The target is a DNA helicase DnaB-like N-terminal domain-containing protein.

Target sequence: MNTPADPQLEYLRVPPHSIEAEQSVLGGLLLDNTAWDRIADVLVEEDFYRHDHRLIWHPIARLIGLARPADVITVYESLISAGKAEDSGGLAYLNPLAHNTPSAANIRRYAEIR

Starting minibinder: MSEKEIEKERLFNEVVEVVEKLERSKSPVIRRIGRIYRKVMEEIRKNLSKTPIVVIAFLKILLDEVLEEE

Modelled complex:
Amino acid sequence: MNTPADPQLEYLRVPPHSIEAEQSVLGGLLLDNTAWDRIADVLVEEDFYRHDHRLIWHPIARLIGLARPADVITVYESLISAGKAEDSGGLAYLNPLAHNTPSAANIRRYAEIR
Amino acid sequence: MSEKEIEKERLFNEVVEVVEKLERSKSPVIRRIGRIYRKVMEEIRKNLSKTPIVVIAFLKILLDEVLEEE
């Protein structure tokens, strides 16, 4: 029953390294702002290890707090306005954050494979 | 114990509760996800003090989403 060495099960696990978790939190918020309600009371900017992630977190939190959508485009526009787009990695970084985020559908699909 | 560590332990326990709900799902696929993440949570518990809170926050977001789509 237990298959800890199965490579497909490794995909289902949260990686032990915090950087990948940071990317997934930011990407998840960019895809679905309602995720904010699950973690807003426990996460602050300082919980992110990477400086570029801290820069990205700030406009996400601000836009959601203003009841405005936070997505790749709106966050990028905010970073440009603040003069922080280059230091955050710009659009070239923001797009993969959203696209590479693990989703419930991906996890279910992999759990269906025997 | 610091305020941040208390918040981390609380969030950890919330994720464990979600895992327990997944393990009791009527869906065999969801129960399997629950069993997988129970093992992940057991490994995190062994060294919770060294686990960044963002890792646990990610699990909260992901597993809550799995439960909602049940």

All structures and changes in binding described here come from prediction, not from experiment.

The first mutant combines I30M, I53R, I61D and E68D, for a large predicted loss against the starting design, which remains the baseline. No reliable bound arrangement emerges. Originally, the binder's I30 lies against the target's R108, I53 touches target D47, and E68 forms a salt bridge with target R38. Binder I61, on the third helix, sits among the target's nonpolar V25, A35 and I39. Burying a carboxylate there should be costly, so I61D is a likely culprit, though the four swaps cannot be separated.

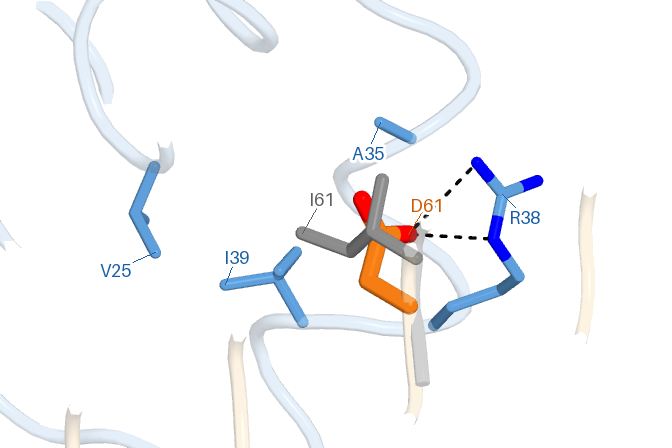
I61D beside target V25, A35, R38 and I39, with the old side chain in gray, the new one in orange and target residues in blue. Throughout, dashed lines are the polar contacts of just the one model drawn; only those that persist from model to model count as bonds in the text.

V55G, near the start of the third helix, is predicted to bind more weakly. The valine rests against the target's S18 and A21, whereas glycine only grazes A21. New contacts elsewhere, including a salt bridge from binder E69 to target R108, do not compensate. Glycine probably costs both nonpolar surface and helix stability.

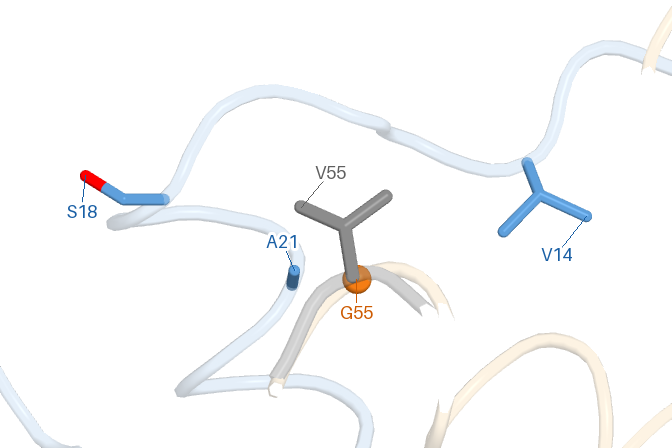
V55G with target V14, S18 and A21.

Together, V29N, K39H, A57M and L59W bring a large predicted loss and leave the binding mode unresolved. In the baseline, binder V29 meets the target's R108, A111 and E112, and A57 fits against target I39 and L43. Binder L59 just reaches target V14, and K39 has no lasting partner. Crowding by the larger residues at 57 and 59, or added polarity at 29, could be responsible.

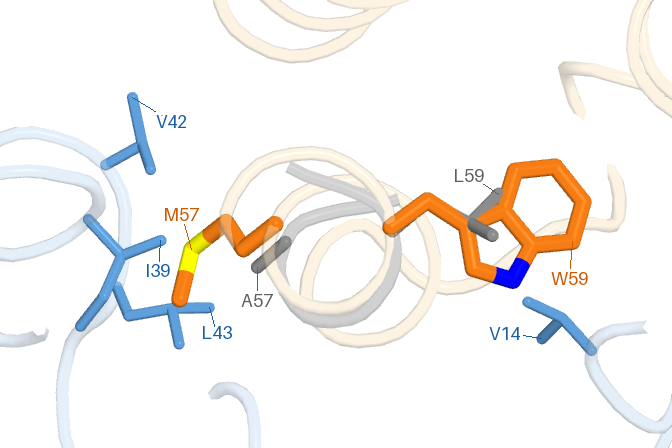
A57M and L59W, overlaid on the earlier pose, with target V14, I39, V42 and L43.

With V54E alone, the binder is predicted to bind much more weakly, and no convincing complex forms. The valine nestles against the target's A21, E22 and V25. A glutamate would bring negative charge onto this largely nonpolar patch, right beside E22, so desolvation and repulsion plausibly act together.

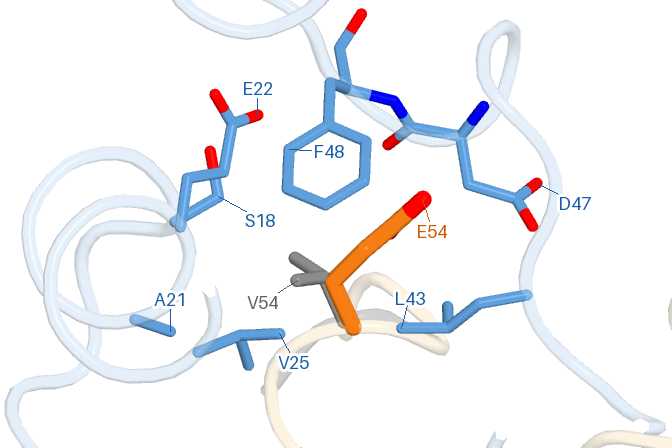
V54E, overlaid on the earlier pose, with target residues including A21, E22, V25 and D47.

D64E gives a predicted gain and becomes the baseline. Both acids, on the binder's third helix, lie against the target's R38 and form a salt bridge with it. The extra methylene may let that pair adopt a better geometry. Nearby, binder K60 gains a hydrogen bond to the backbone of the same arginine.

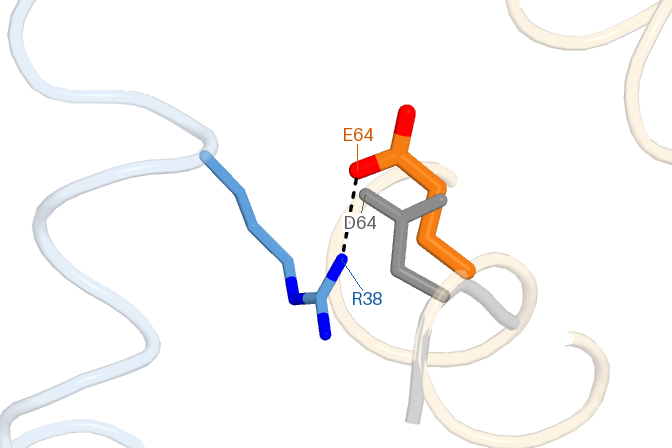
D64E with target R38.

The next mutant, F58A, shows a large predicted loss. The binder's phenylalanine spans the target's P15, S24 and P102, and with alanine in its place there is no dependable pose. This baseline appears to rely on the ring's broad contact surface.

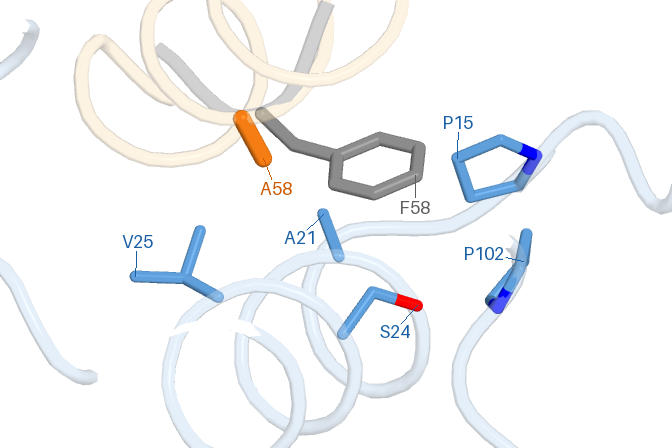
F58A, overlaid on the earlier pose, with target P15, A21, S24, V25 and P102.

A mutant carrying I61L and E65D is predicted to bind more tightly, and both swaps are kept. Leucine retains the isoleucine's contacts with target A35, R38 and I39 but gives up V25. At binder position 65, glutamate touches target A104 while sitting close to the like charge of target D32. The shorter aspartate pairs with target R38 instead, and binder E68 loses its own bridge to that arginine. Trading a repulsion for an attraction may help, although this mutant cannot apportion the credit.

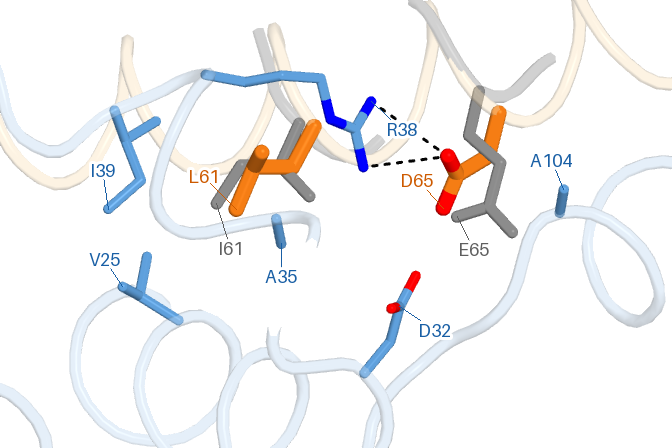
I61L and E65D with target V25, D32, A35, R38, I39 and A104.

Reversing a charge on the first helix with E7K yields a further predicted gain and a new baseline. Old and new side chains both lean on the target's V42, so the contacts do not explain the difference. Lysine may simply be a better electrostatic neighbour for the adjacent target D41.

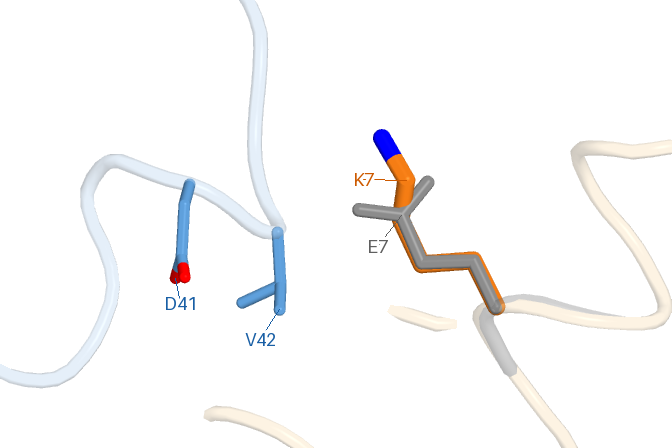
E7K with target D41 and V42.

Pairing V29A with E64D leads to a predicted loss. On the second helix, alanine still touches the target's A111 and E112 but no longer reaches R108. Aspartate at binder position 64 keeps the salt bridge to target R38, yet it reverses an earlier favorable swap. Both shortenings may contribute.

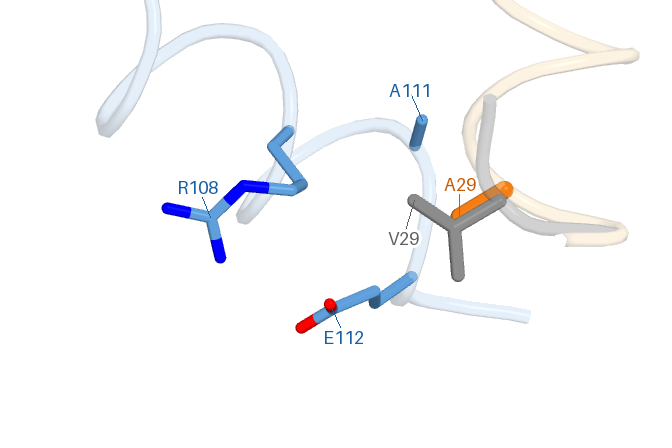
V29A with target R108, A111 and E112.

The L11R and I30N mutant is predicted to bind more weakly. Binder L11 touches the target's V42; arginine preserves that contact and adds a salt bridge and a backbone hydrogen bond with target D41. Asparagine at 30 turns a glancing contact with target R108 into a hydrogen bond. Meanwhile, binder V29 loses target A111 and binder K60 loses its packing against target R38. The new polar links may not repay the cost of shedding water and replacing two hydrophobic side chains.

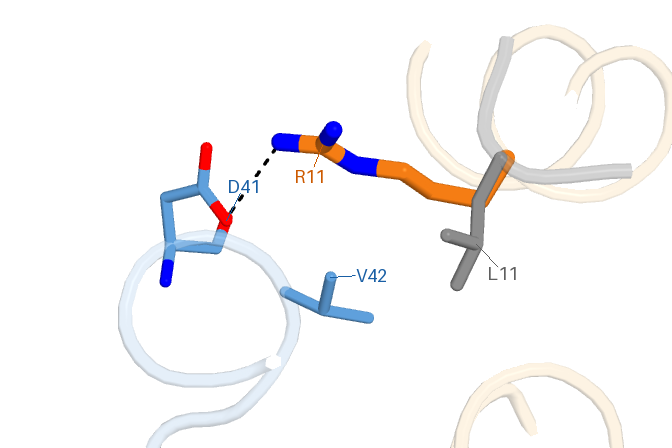
L11R with target D41 and V42.

Restoring isoleucine with L61I causes a large predicted loss. It keeps the target's A35 and I39 but loses the leucine's contact with R38. Binder V29 also parts from target R108, and binder F58 from target A21. The two side chains are isomers, so shape is the likely issue: in this baseline, branching next to the backbone seems to seat the binder less well.

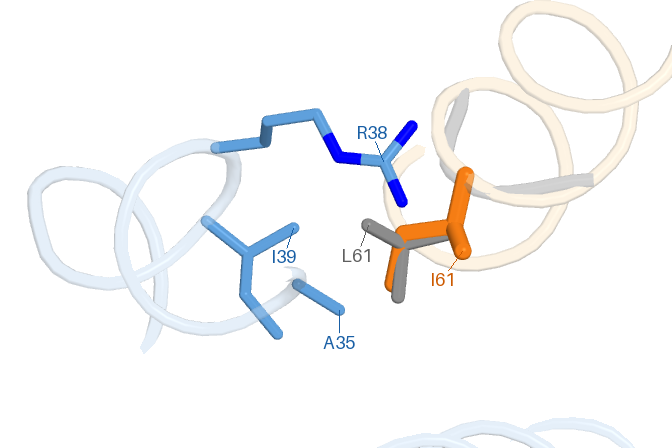
L61I with target A35, R38 and I39.

F58A, made again on the present baseline, leaves predicted binding essentially unchanged and is not adopted. The ring now touches the target's A21, S24 and P102, while alanine reaches only A21. Since the earlier attempt, the binder has acquired L61, D65 and K7, which may hold it well enough to make the ring dispensable. The cost of a swap can depend heavily on the surrounding sequence.

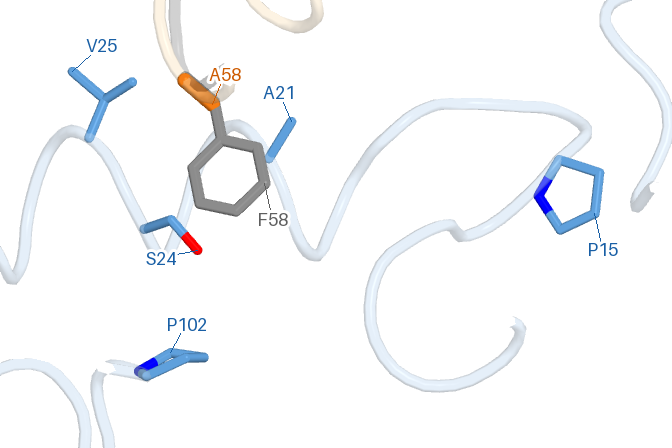
F58A with target P15, A21, S24, V25 and P102.

Combining A57G and D65E produces a large predicted loss. Glycine gives up the alanine's contact with target L43 and merely brushes I39. Glutamate at 65 leaves target R38 and returns to target A104, while binder E68 resumes its bridge to the arginine. The result fits a preference for aspartate at 65, but a glycine within the third helix could also do the damage.

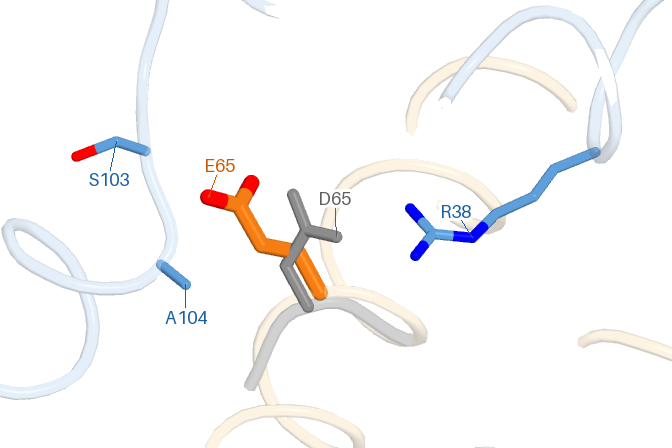
D65E with target R38, S103 and A104.

E9R, S27D, F58A and E69M together deliver a predicted gain, and all four enter the baseline. In the loop before the second helix, binder S27 has no steady partner, whereas aspartate forms a salt bridge with the target's R108. Binder E69 had paired with that arginine; methionine instead lies across target A104, A105 and R108. Position 9 makes no steady contact in either form, and A58 again keeps only target A21. F58A was neutral alone, so a plausible reading is that D27 takes over the charge pairing while M69 adds nonpolar coverage, though neither is tested separately.

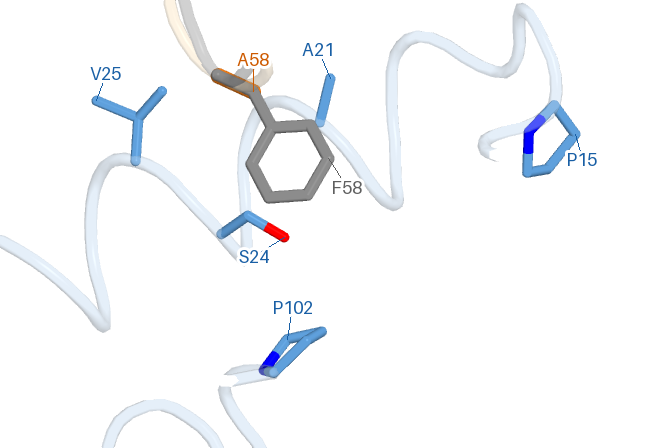
F58A with target P15, A21, S24, V25 and P102.

The mutant with K4H, R32T, V40F and L61Y is predicted to bind far more weakly. Histidine forfeits the lysine's salt bridge to target D47, and threonine loses a faint contact with target A111. Phenylalanine at 40 reaches target L9 and P16, where valine only skimmed V14. Tyrosine keeps the leucine's partners, adding target G28 and a backbone hydrogen bond with R38, but binder I33 loses target R108. The bulky rings may disturb the fit despite their added contacts, and the missing salt bridge may matter too.

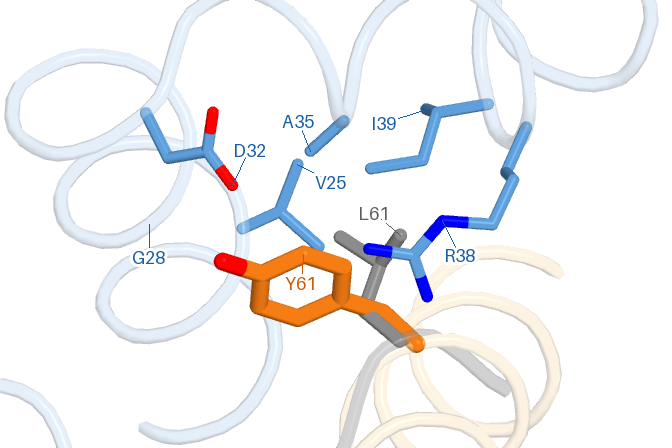
L61Y with target V25, G28, D32, A35, R38 and I39.

S49E makes no appreciable difference to predicted binding, and the baseline stands. The position lies in the loop before the third helix, where neither side chain engages the target steadily.

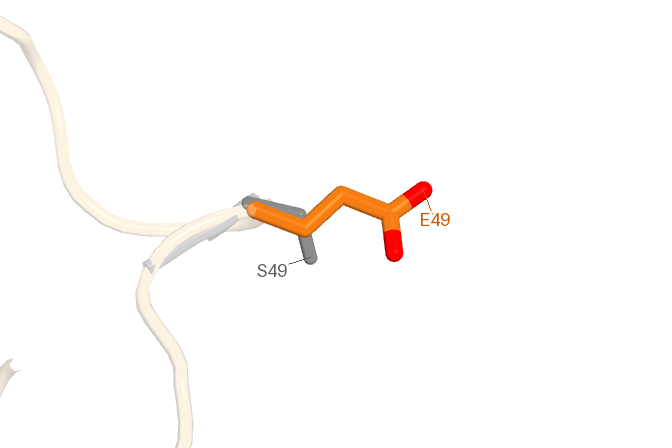
S49E, with no target residue close enough to be drawn.

Predicted binding is also about level with V16M and V18I, which are not retained. These first-helix positions have no steady target contact before or after. Binder K60 gains a hydrogen bond to the backbone of target R38, without evident benefit.

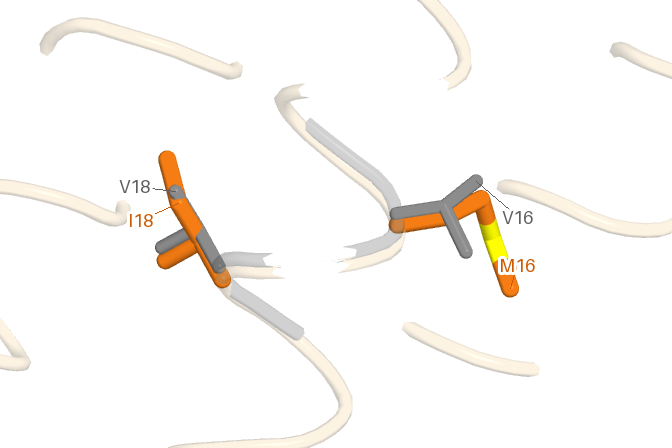
V16M and V18I, with no target residue close enough to be drawn.

For L11Q, D27N, R32T and A57E, the result is a large predicted loss, with no trustworthy pose. The swaps make the binder's contact with target V42 polar, remove the charge that pairs with target R108, and shorten a side chain that grazes target A111. A57E also introduces an acid where alanine meets the target's hydrophobic L43. That mismatch is a reasonable suspect, but it is not isolated.

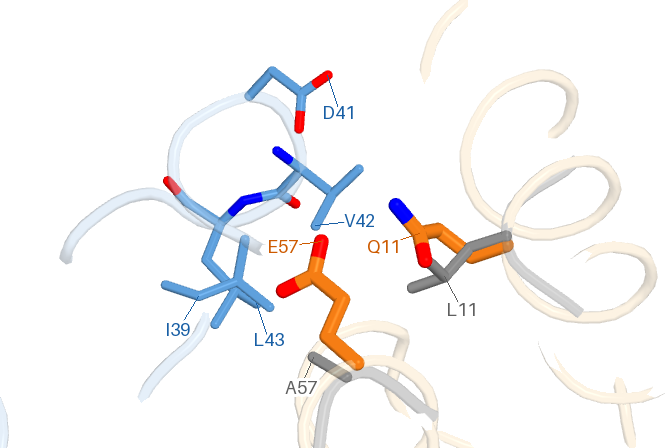
A57E and L11Q, overlaid on the earlier pose, with target I39, D41, V42 and L43.

On its own, V16M has no clear effect on predicted binding and is left out. Neither residue holds a contact with the target. Elsewhere, binder Y37 picks up target L12 and binder V40 picks up target R13, to no apparent advantage.

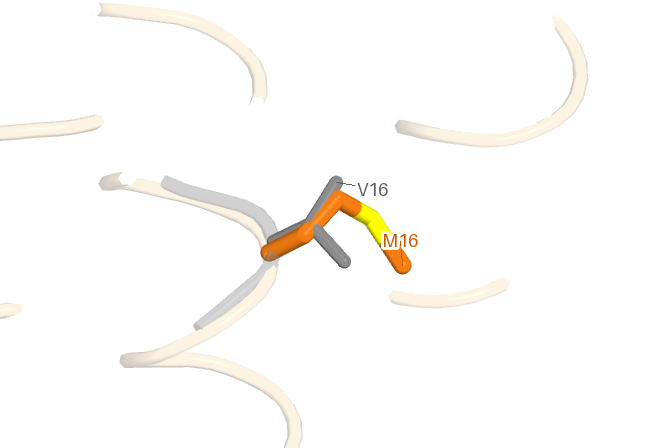
V16M, with no target residue close enough to be drawn.

The best design is therefore the baseline carrying E7K, E9R, S27D, F58A, I61L, D64E, E65D and E69M. It has a confidently modelled interface and is predicted to bind much more tightly than the starting design.

Final sequence: MSEKEIKKRRLFNEVVEVVEKLERSKDPVIRRIGRIYRKVMEEIRKNLSKTPIVVIAALKLLLEDVLEME

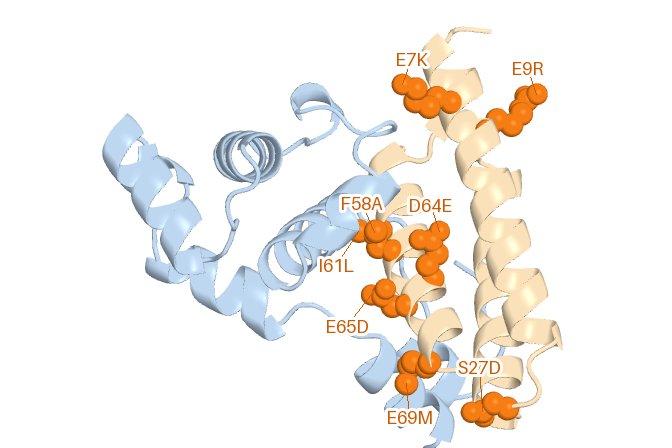
The whole final complex, with the target in pale blue, the binder in pale orange and side chains that differ from the start as orange spheres.

Against this target, the predictions favor a nonpolar face on the binder's third helix. Valines at 54 and 55 cover target A21, alanine at 57 meets target L43, and leucine at 61 fits against target A35, R38 and I39, where it is preferred to isoleucine. Position 58 tolerates alanine in the later designs, though not in an earlier one. Binder V29, I33, L62, V66 and M69 cover the target's stretch from S103 to E112.

Around that face, the favored designs offer complementary charges. Target R38 pairs with glutamate at binder position 64 and aspartate at 65, and target R108 with aspartate at 27. On the first helix, K4 pairs with target D47, K7 hydrogen-bonds to the backbone of target D41, and L11 rests on target V42.

The predictions argue against an acid at 54 and glycine at 55. Less directly, because the swaps came in groups, they also discourage acids or bulky replacements at 57 and 61, glycine at 57, and polar replacements for L11. The swaps at 16, 18 and 49, away from the target, offer no predicted benefit, and extra contacts alone are a poor guide to a better design.